# Shaping a nanobody against cytochrome c

The starting design is a nanobody (VHH) that sits against a mostly loop-built surface of its target, cytochrome c from Gammaproteobacteria. Every structure and binding effect described here is computed, not measured.

Target sequence: MNKILTLVLTLFGTVLAPTTAWSKDDPAAGAQLYTVHCTACHGANRAGIPPTFPALTDVAKRLQPAQIKEKISKGGGLMPPFSQLSAQEIDNLASYLAK

Starting design: QVQLVESGGGLVQAGGSLRLSCAASGRTSSILTMGWFRQAPGKEREFVAVVRVSTGSTDYAHSVKGRFTISRDNAKNTVYLQMNSLKPEDTAVYYCAVVTLRSDGGRGLYWGQGTQVTVSS

Computed backbone of the complex, before any changes:
């Protein structure tokens, strides 16, 4: 805290308040979004229907958070895009999937 | 345990319309979603549209949104794809697919045999 604030002060007027990215994500809200949008193909247990609809139990081991969000927003191959979801909703969904 | 029969494909000029149908039979009470996928020559199969049985909600591939409409007959386990403003890049074999809930709690995936759509310029 103090060293971060000192660093901000030495950067002359760039008060980099920690970009409040800390805990904006809500994985419980993500779980609700998963139930509505994803379980039809990936299952309530995230087991998928391999190989066609892959399991998502290990998705955070395979993809970085940004890649997960891109896949949700843009889709690809057999997966639909979810362009109706807001950026916050996609963040929440990605945080659920990281668990 | 689910059989799917597609129909409605054919040859159409660019700008035209087609309506695909897919009738499901067998253990249709277990169907959770119905959808359309397509495969162009030399390409991998790709998502087109899906409808969720319980909510009626839909999703579309970006390339078809606004031109294609998926709908379902609420009584007969038949899904339709209304394709408007067709383009040559829509040329593909169109496959119906359903996802089912199995008795063991898992999911089943069933495919139709496909129907050819050819859009001439």
């Amino acid at each position: 805290m103090n060293k971060i604030l000192t660093l901000v002060l030495t950067l002359f007027g760039t008060v980099l308040a920690p970009t409040t990215a800390w805990s904006k994500d809500d994985p419980a809200a993500g779980a609700q979004l998963y139930t509505v949008h994803c379980t039809a193909c990936h299952g309530a247990n995230r087991a998928g229907i391999p190989p066609t609809f892959p399991a998502l139990t290990d998705v955070a081991k395979r993809l970085q958070p940004a890649q997960i969000k891109e896949k949700i927003s843009k889709g690809g191959g057999l997966m639909p895009p979810f362009s109706q979801l807001s950026a916050q909703e996609i963040d929440n969904l990605a945080s659920y999937l990281a668990k | 345990q689910v059989q799917l029969v597609e129909s409605g494909g054919g040859l159409v000029q660019a700008g035209g319309s087609l309506r695909l149908s897919c009738a499901a039979s067998g253990r249709t009470s277990s169907i959770l979603t119905m959808g359309w996928f397509r495969q162009a020559p030399g390409k991998e199969r790709e998502f087109v549209a899906v409808v969720r049985v319980s909510t009626g909600s839909t999703d579309y591939a970006h390339s078809v949104k606004g031109r294609f409409t998926i709908s379902r007959d609420n009584a007969k386990n038949t899904v339709y794809l209304q394709m408007n403003s067709l383009k040559p890049e829509d040329t593909a074999v169109y496959y119906c697919a359903v996802v089912t809930l199995r008795s063991d709690g898992g999911r089943g995936l069933y495919w139709g045999q496909g129907t050819q759509v050819t859009v001439s310029s």

Numbering runs sequentially along each chain, without an antibody scheme. In the binder's CDR3 loop, V99, R107 and L109 gather around target I49, with L109 also reaching target T52 and F53. In CDR1, T33 rests on target A40.

The binder's framework takes part too. Its F37 meets target F53 and L78, and its R45 also meets L78. Binder F47 lies along target L78 to P81 and shares a backbone hydrogen bond with target G77. Binder D59 and K65 hydrogen-bond to target Q84 and S83, respectively.

This is the first working design. Each mutant changes one binder residue and is compared with the working design of the moment.

## CDR3 and CDR2 contacts

Q: Binder L109 lies against target I49, T52 and F53. What does L109M do?

A: The mutant underperforms in silico, and no reliable pose emerges. Methionine is also hydrophobic, but its flexible, unbranched chain may fit this patch less well.

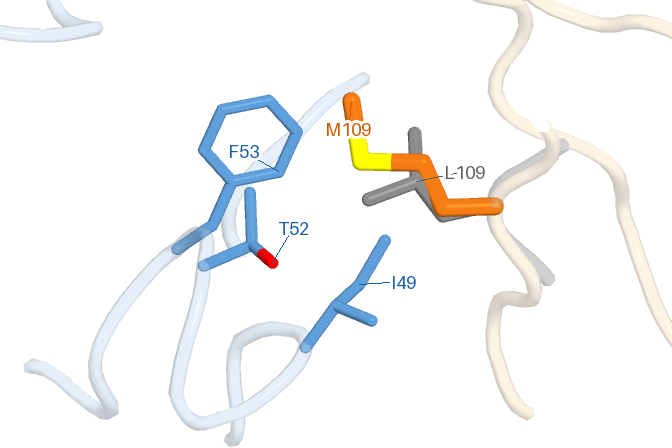
L109M beside target I49, T52 and F53, with the old side chain gray, the new one orange and target residues blue. Each close-up shows one of several predicted models, with close polar atoms joined by dashes; some don't hold up in repeat predictions, and the text doesn't count them.

Q: In CDR2, binder R52 only grazes target V36, H37 and F82. How does R52S fare?

A: It is a predicted loss, with no dependable placement on the target. Serine may be too short to provide whatever support arginine gives here.

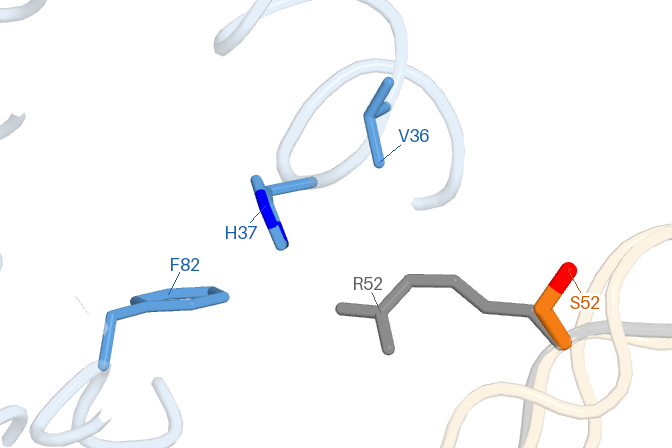
R52S laid onto the earlier design's pose, with target V36, H37 and F82.

Q: What if R52Q puts glutamine at that same light contact with target V36, H37 and F82?

A: Predicted binding is about the same, so arginine stays. Glutamine brushes target T35, V36, T39 and A40, suggesting that a fairly long side chain can serve without a positive charge.

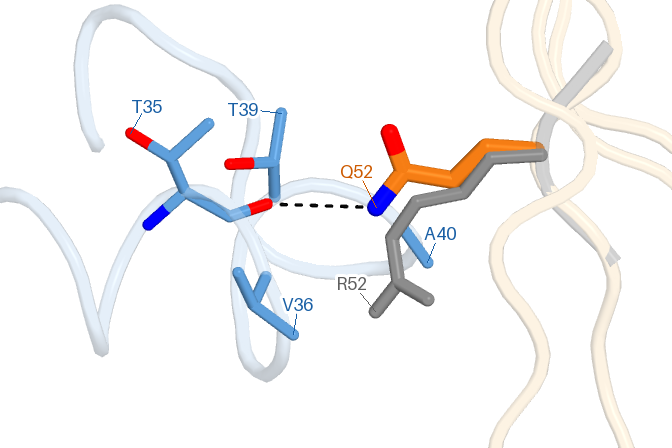
R52Q with target T35, V36, T39 and A40, the old binder laid onto the new pose.

Q: Binder G108, in CDR3, lies just within reach of target I49. What comes of G108F?

A: The mutant comes out about level in silico and is set aside. The ring finds no lasting target contact, which probably explains why it adds nothing.

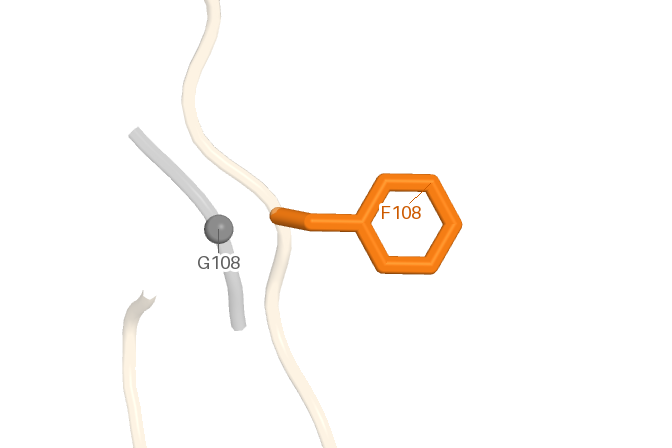
G108F, with no target residue close enough to be drawn.

Q: How does L109Y do in place of the leucine on target I49, T52 and F53?

A: It is predicted to bind more weakly, and its pose is uncertain. A broad ring with a polar tip may be hard to accommodate on this largely nonpolar patch.

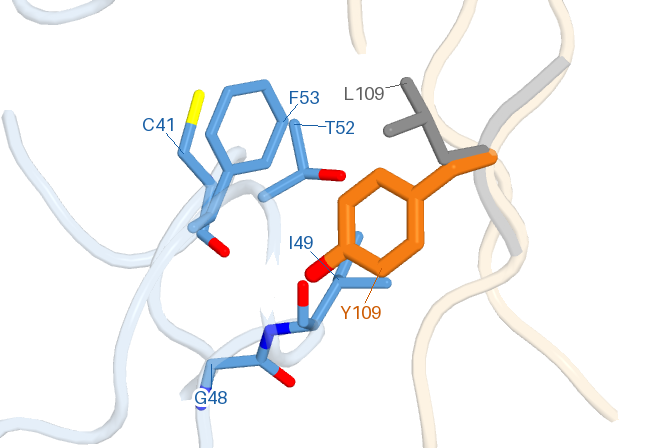
L109Y laid onto the earlier design's pose, with target C41, G48, I49, T52 and F53.

Q: And L109I, which offers leucine's isomer to target I49, T52 and F53?

A: There is little predicted difference, and leucine remains. Isoleucine keeps the packing against target I49 and F53, though not T52, so a branched aliphatic group of this size seems sufficient.

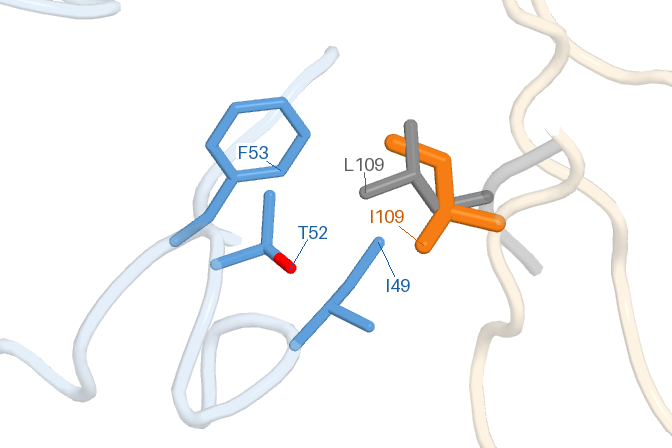
L109I with target I49, T52 and F53.

Q: What happens when L109F replaces the leucine on target I49, T52 and F53 with a purely nonpolar ring?

A: The result is a predicted loss, without a trustworthy pose. Since both aromatic residues fall short, ring shape or bulk is a likelier problem than tyrosine's hydroxyl.

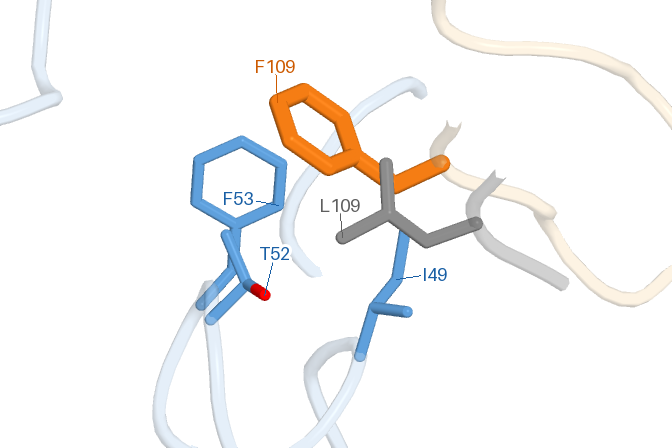
L109F with target I49, T52 and F53.

Q: Back in CDR2, binder R52 skims target V36, H37 and F82. What does R52F bring?

A: It roughly ties in silico and is not adopted. Phenylalanine settles on target A40, binder V99 gains packing with target F53, and binder R107 gains a hydrogen bond to the A40 backbone. New contacts need not mean a predicted gain; at position 52, reach seems to matter more than chemistry.

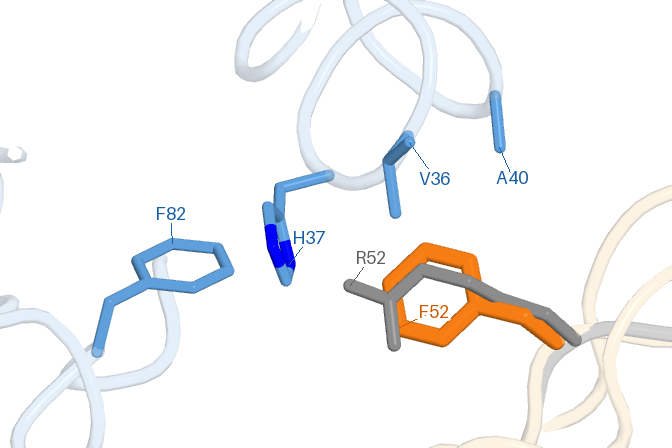
R52F with target V36, H37, A40 and F82.

Q: Binder D59, also in CDR2, hydrogen-bonds to target Q84. What follows from D59P?

A: The mutant underperforms in silico and cannot be placed with confidence. Proline removes the carboxylate and restricts the backbone, and either could contribute.

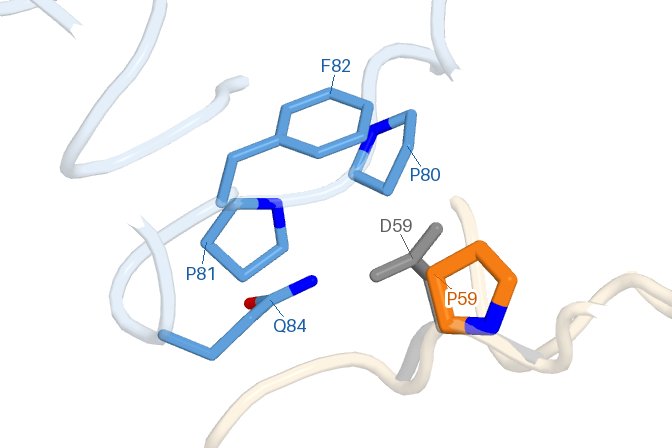
D59P with target P80, P81, F82 and Q84.

Q: Binder V53, in the same loop, has no consistent target contact. What is the effect of V53A?

A: Predicted binding is essentially unchanged, and valine stays. Alanine is equally unengaged, so this position appears to contribute little directly.

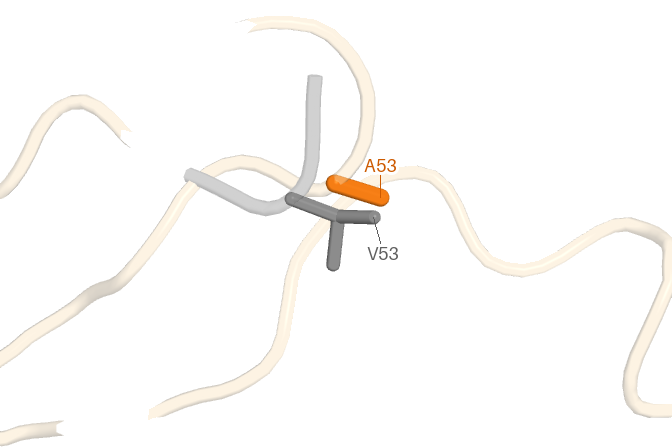
V53A, with no target residue near enough to be shown.

## The target loop around A40 and I49

Q: Binder R107, in CDR3, leans on target I49. How does R107L compare?

A: It brings a large predicted gain and becomes the working design. Leucine keeps the contact with target I49 and adds target C41 and G43. This surface probably suits a compact hydrophobic group better than a charged one, which is costly to withdraw from water.

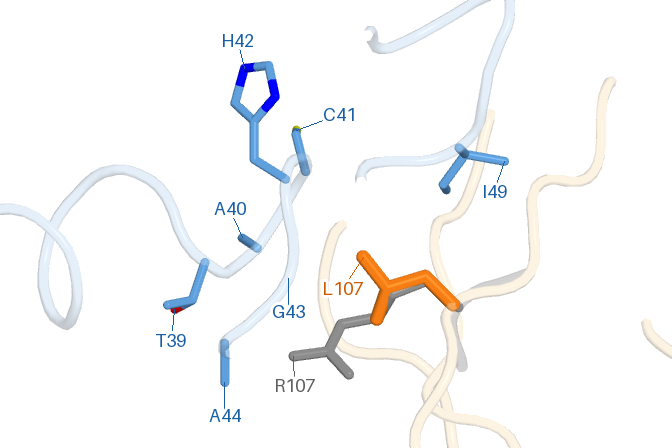
R107L with target T39, A40, C41, H42, G43, A44 and I49.

Q: In this working design, binder T33 makes only glancing contact with target A40. What does T33W do?

A: It is predicted to bind more weakly. Tryptophan reaches target F53 and L78 and hydrogen-bonds to the L78 backbone, but the pose shifts. Binder R52 loses a hydrogen bond to the target H37 backbone, while binder D59 and L107 leave target P80 and C41, respectively. The new contacts apparently do not repay those losses.

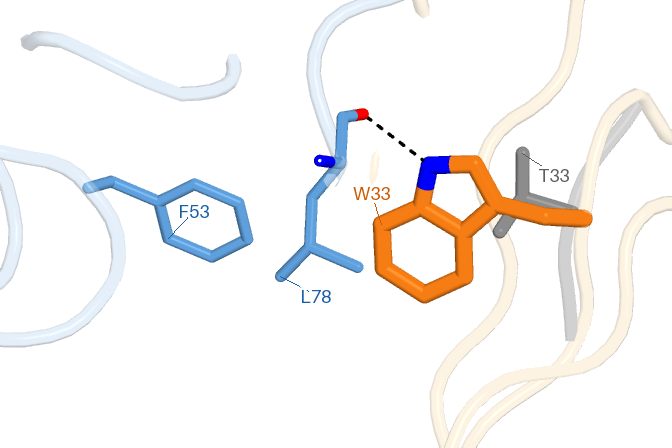
T33W with target F53 and L78, the old binder laid onto the new pose.

Q: What about T33L at that same slight contact with target A40?

A: The predicted loss is large, and no reliable pose is found. Both replacements suggest that small, polar threonine suits this spot, though the contacts do not explain why leucine fares worse than tryptophan.

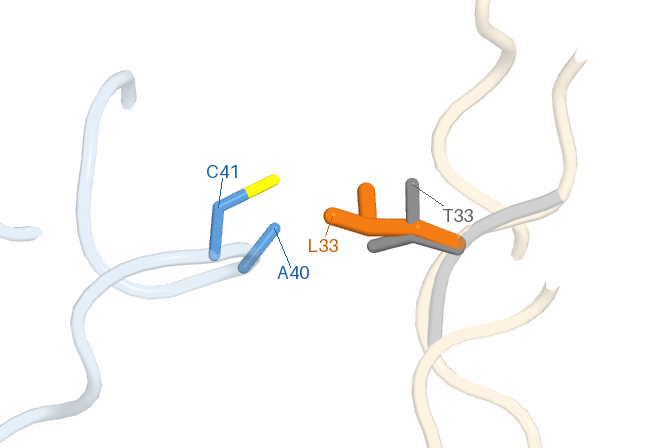
T33L laid onto the earlier design's pose, with target A40 and C41.

Q: Binder V99, in CDR3, presses against target I49. What comes of V99G?

A: The mutant underperforms heavily in silico, leaving its placement uncertain. Glycine likely removes hydrophobic support for target I49 and may also loosen the base of CDR3.

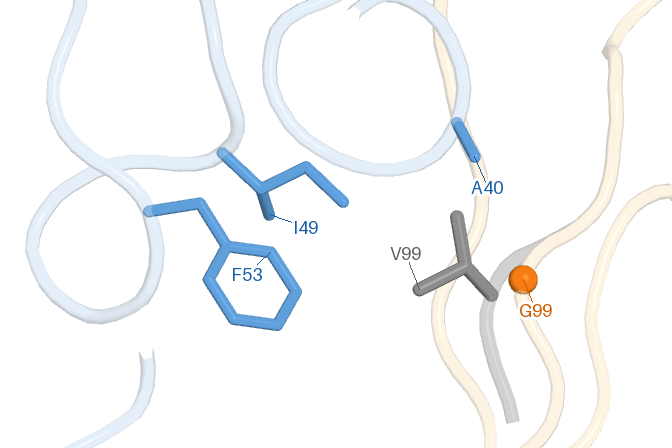
V99G with target A40, I49 and F53.

Q: Binder G108 still just brushes target I49. How does G108K fare?

A: It outperforms the working design in silico and is carried forward with R107L. Lysine itself only grazes target I49, but binder T33 gains a hydrogen bond to the target A40 backbone, and binder R52 now rests on A40. The benefit may be indirect, through how the loops sit. Phenylalanine brought no predicted gain here in the starting design, so merely replacing glycine may not suffice.

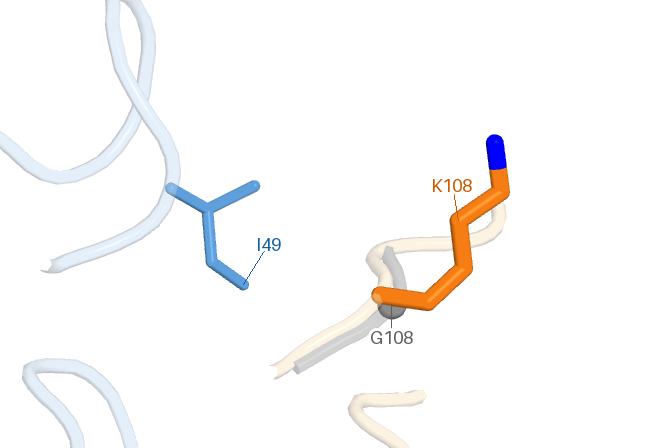
G108K with target I49.

Q: Binder L109 continues to cover target I49, T52 and F53. What does L109S do?

A: It is predicted to bind far more weakly. Serine scarcely reaches target I49 and F53. Binder F47 gains packing with target P81, but binder T33 and R52 lose theirs with target A40, and the T33 hydrogen bond goes too. Leucine may therefore help seat the neighbouring loops.

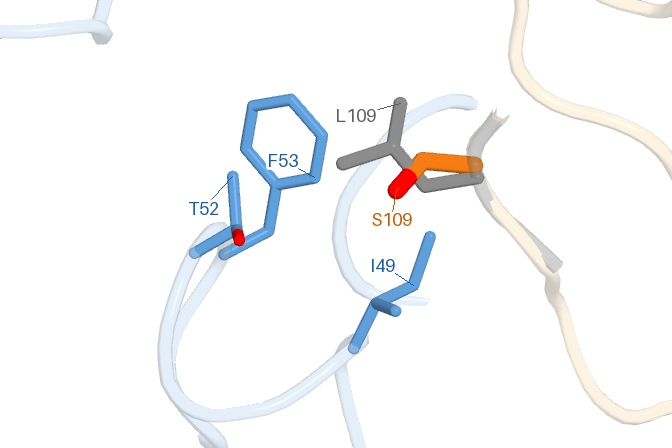
L109S with target I49, T52 and F53.

Q: With R107L and G108K present, how does L109F behave at the contact with target I49, T52 and F53?

A: This time the predicted loss is large, again without a dependable pose. The neighbouring changes do not appear to make room for a ring.

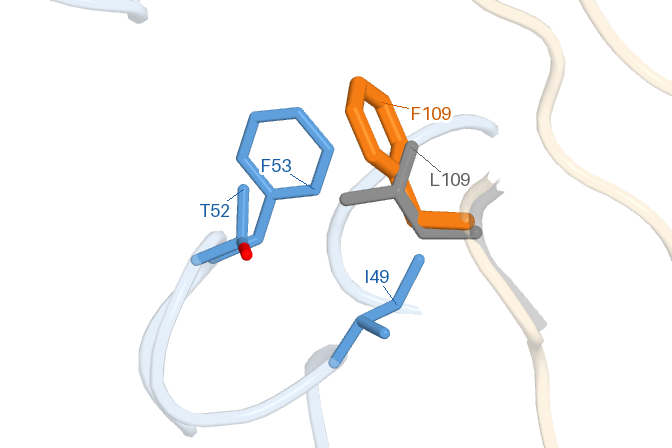
L109F beside target I49, T52 and F53.

## CDR1 and CDR2 side chains

Q: Binder L32, in CDR1, makes no persistent target contact. What is the effect of L32I?

A: It yields a predicted gain and joins the working design. Isoleucine lightly touches target T39 and A40. Such faint contacts hardly explain the result, although branching nearer the backbone might favor a useful CDR1 shape.

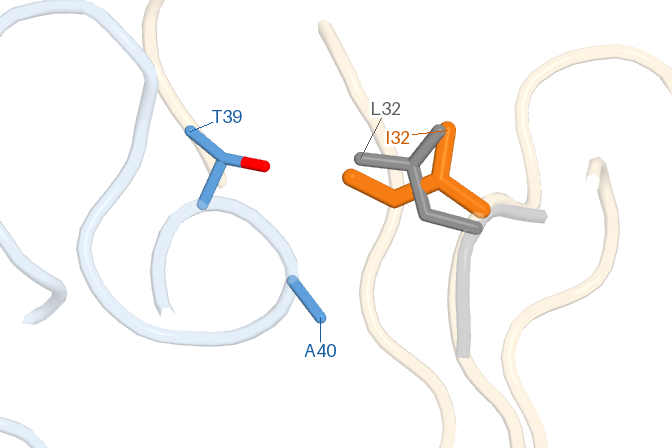
L32I with target T39 and A40.

Q: Binder D59 now lies against target P80. How does D59T compare?

A: It underperforms by a wide margin in silico, so aspartate stays. Threonine still meets target P80, leaving the loss unexplained by contacts. Taken with D59P, it suggests a role for aspartate's charge or shape.

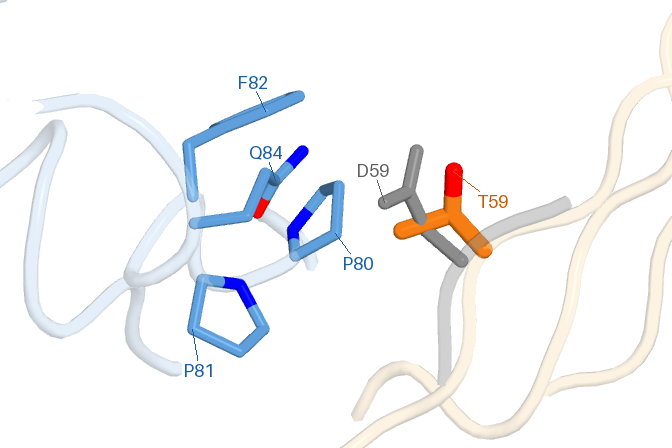
D59T with target P80, P81, F82 and Q84.

## The whole interface

The best design carries L32I, R107L and G108K. It is predicted to bind far more tightly than the starting design, with a confidently modelled interface.

Final design: QVQLVESGGGLVQAGGSLRLSCAASGRTSSIITMGWFRQAPGKEREFVAVVRVSTGSTDYAHSVKGRFTISRDNAKNTVYLQMNSLKPEDTAVYYCAVVTLRSDGGLKLYWGQGTQVTVSS

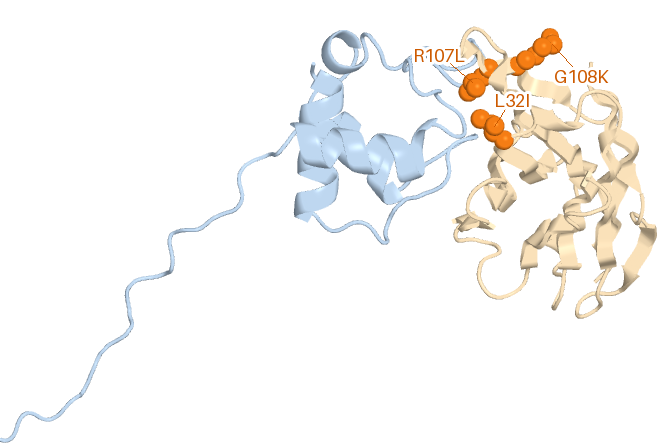
The final complex, with the target pale blue, the binder pale orange and the side chains changed by L32I, R107L and G108K as orange spheres.

The predictions favor branched aliphatic side chains around target I49. In the binder, that means valine at 99, leucine at 107 reaching target C41 and G43, and leucine or isoleucine at 109 against target F53. Binder F37, R45 and F47 cover target L78 and its surroundings, and binder H62 meets target P81, although no mutant tests these framework positions.

Near target A40, the predictions favor a small, polar threonine at binder position 33 and a long side chain at 52, where arginine ends up hydrogen-bonding to the target H37 backbone. They also prefer binder D59 beside target P80, along with binder I32 and K108, whose benefits may be indirect.

The binder changes to avoid, on these predictions, are aromatic rings, methionine or serine at 109, glycine at 99, larger hydrophobic residues at 33, serine at 52, and proline or threonine at 59.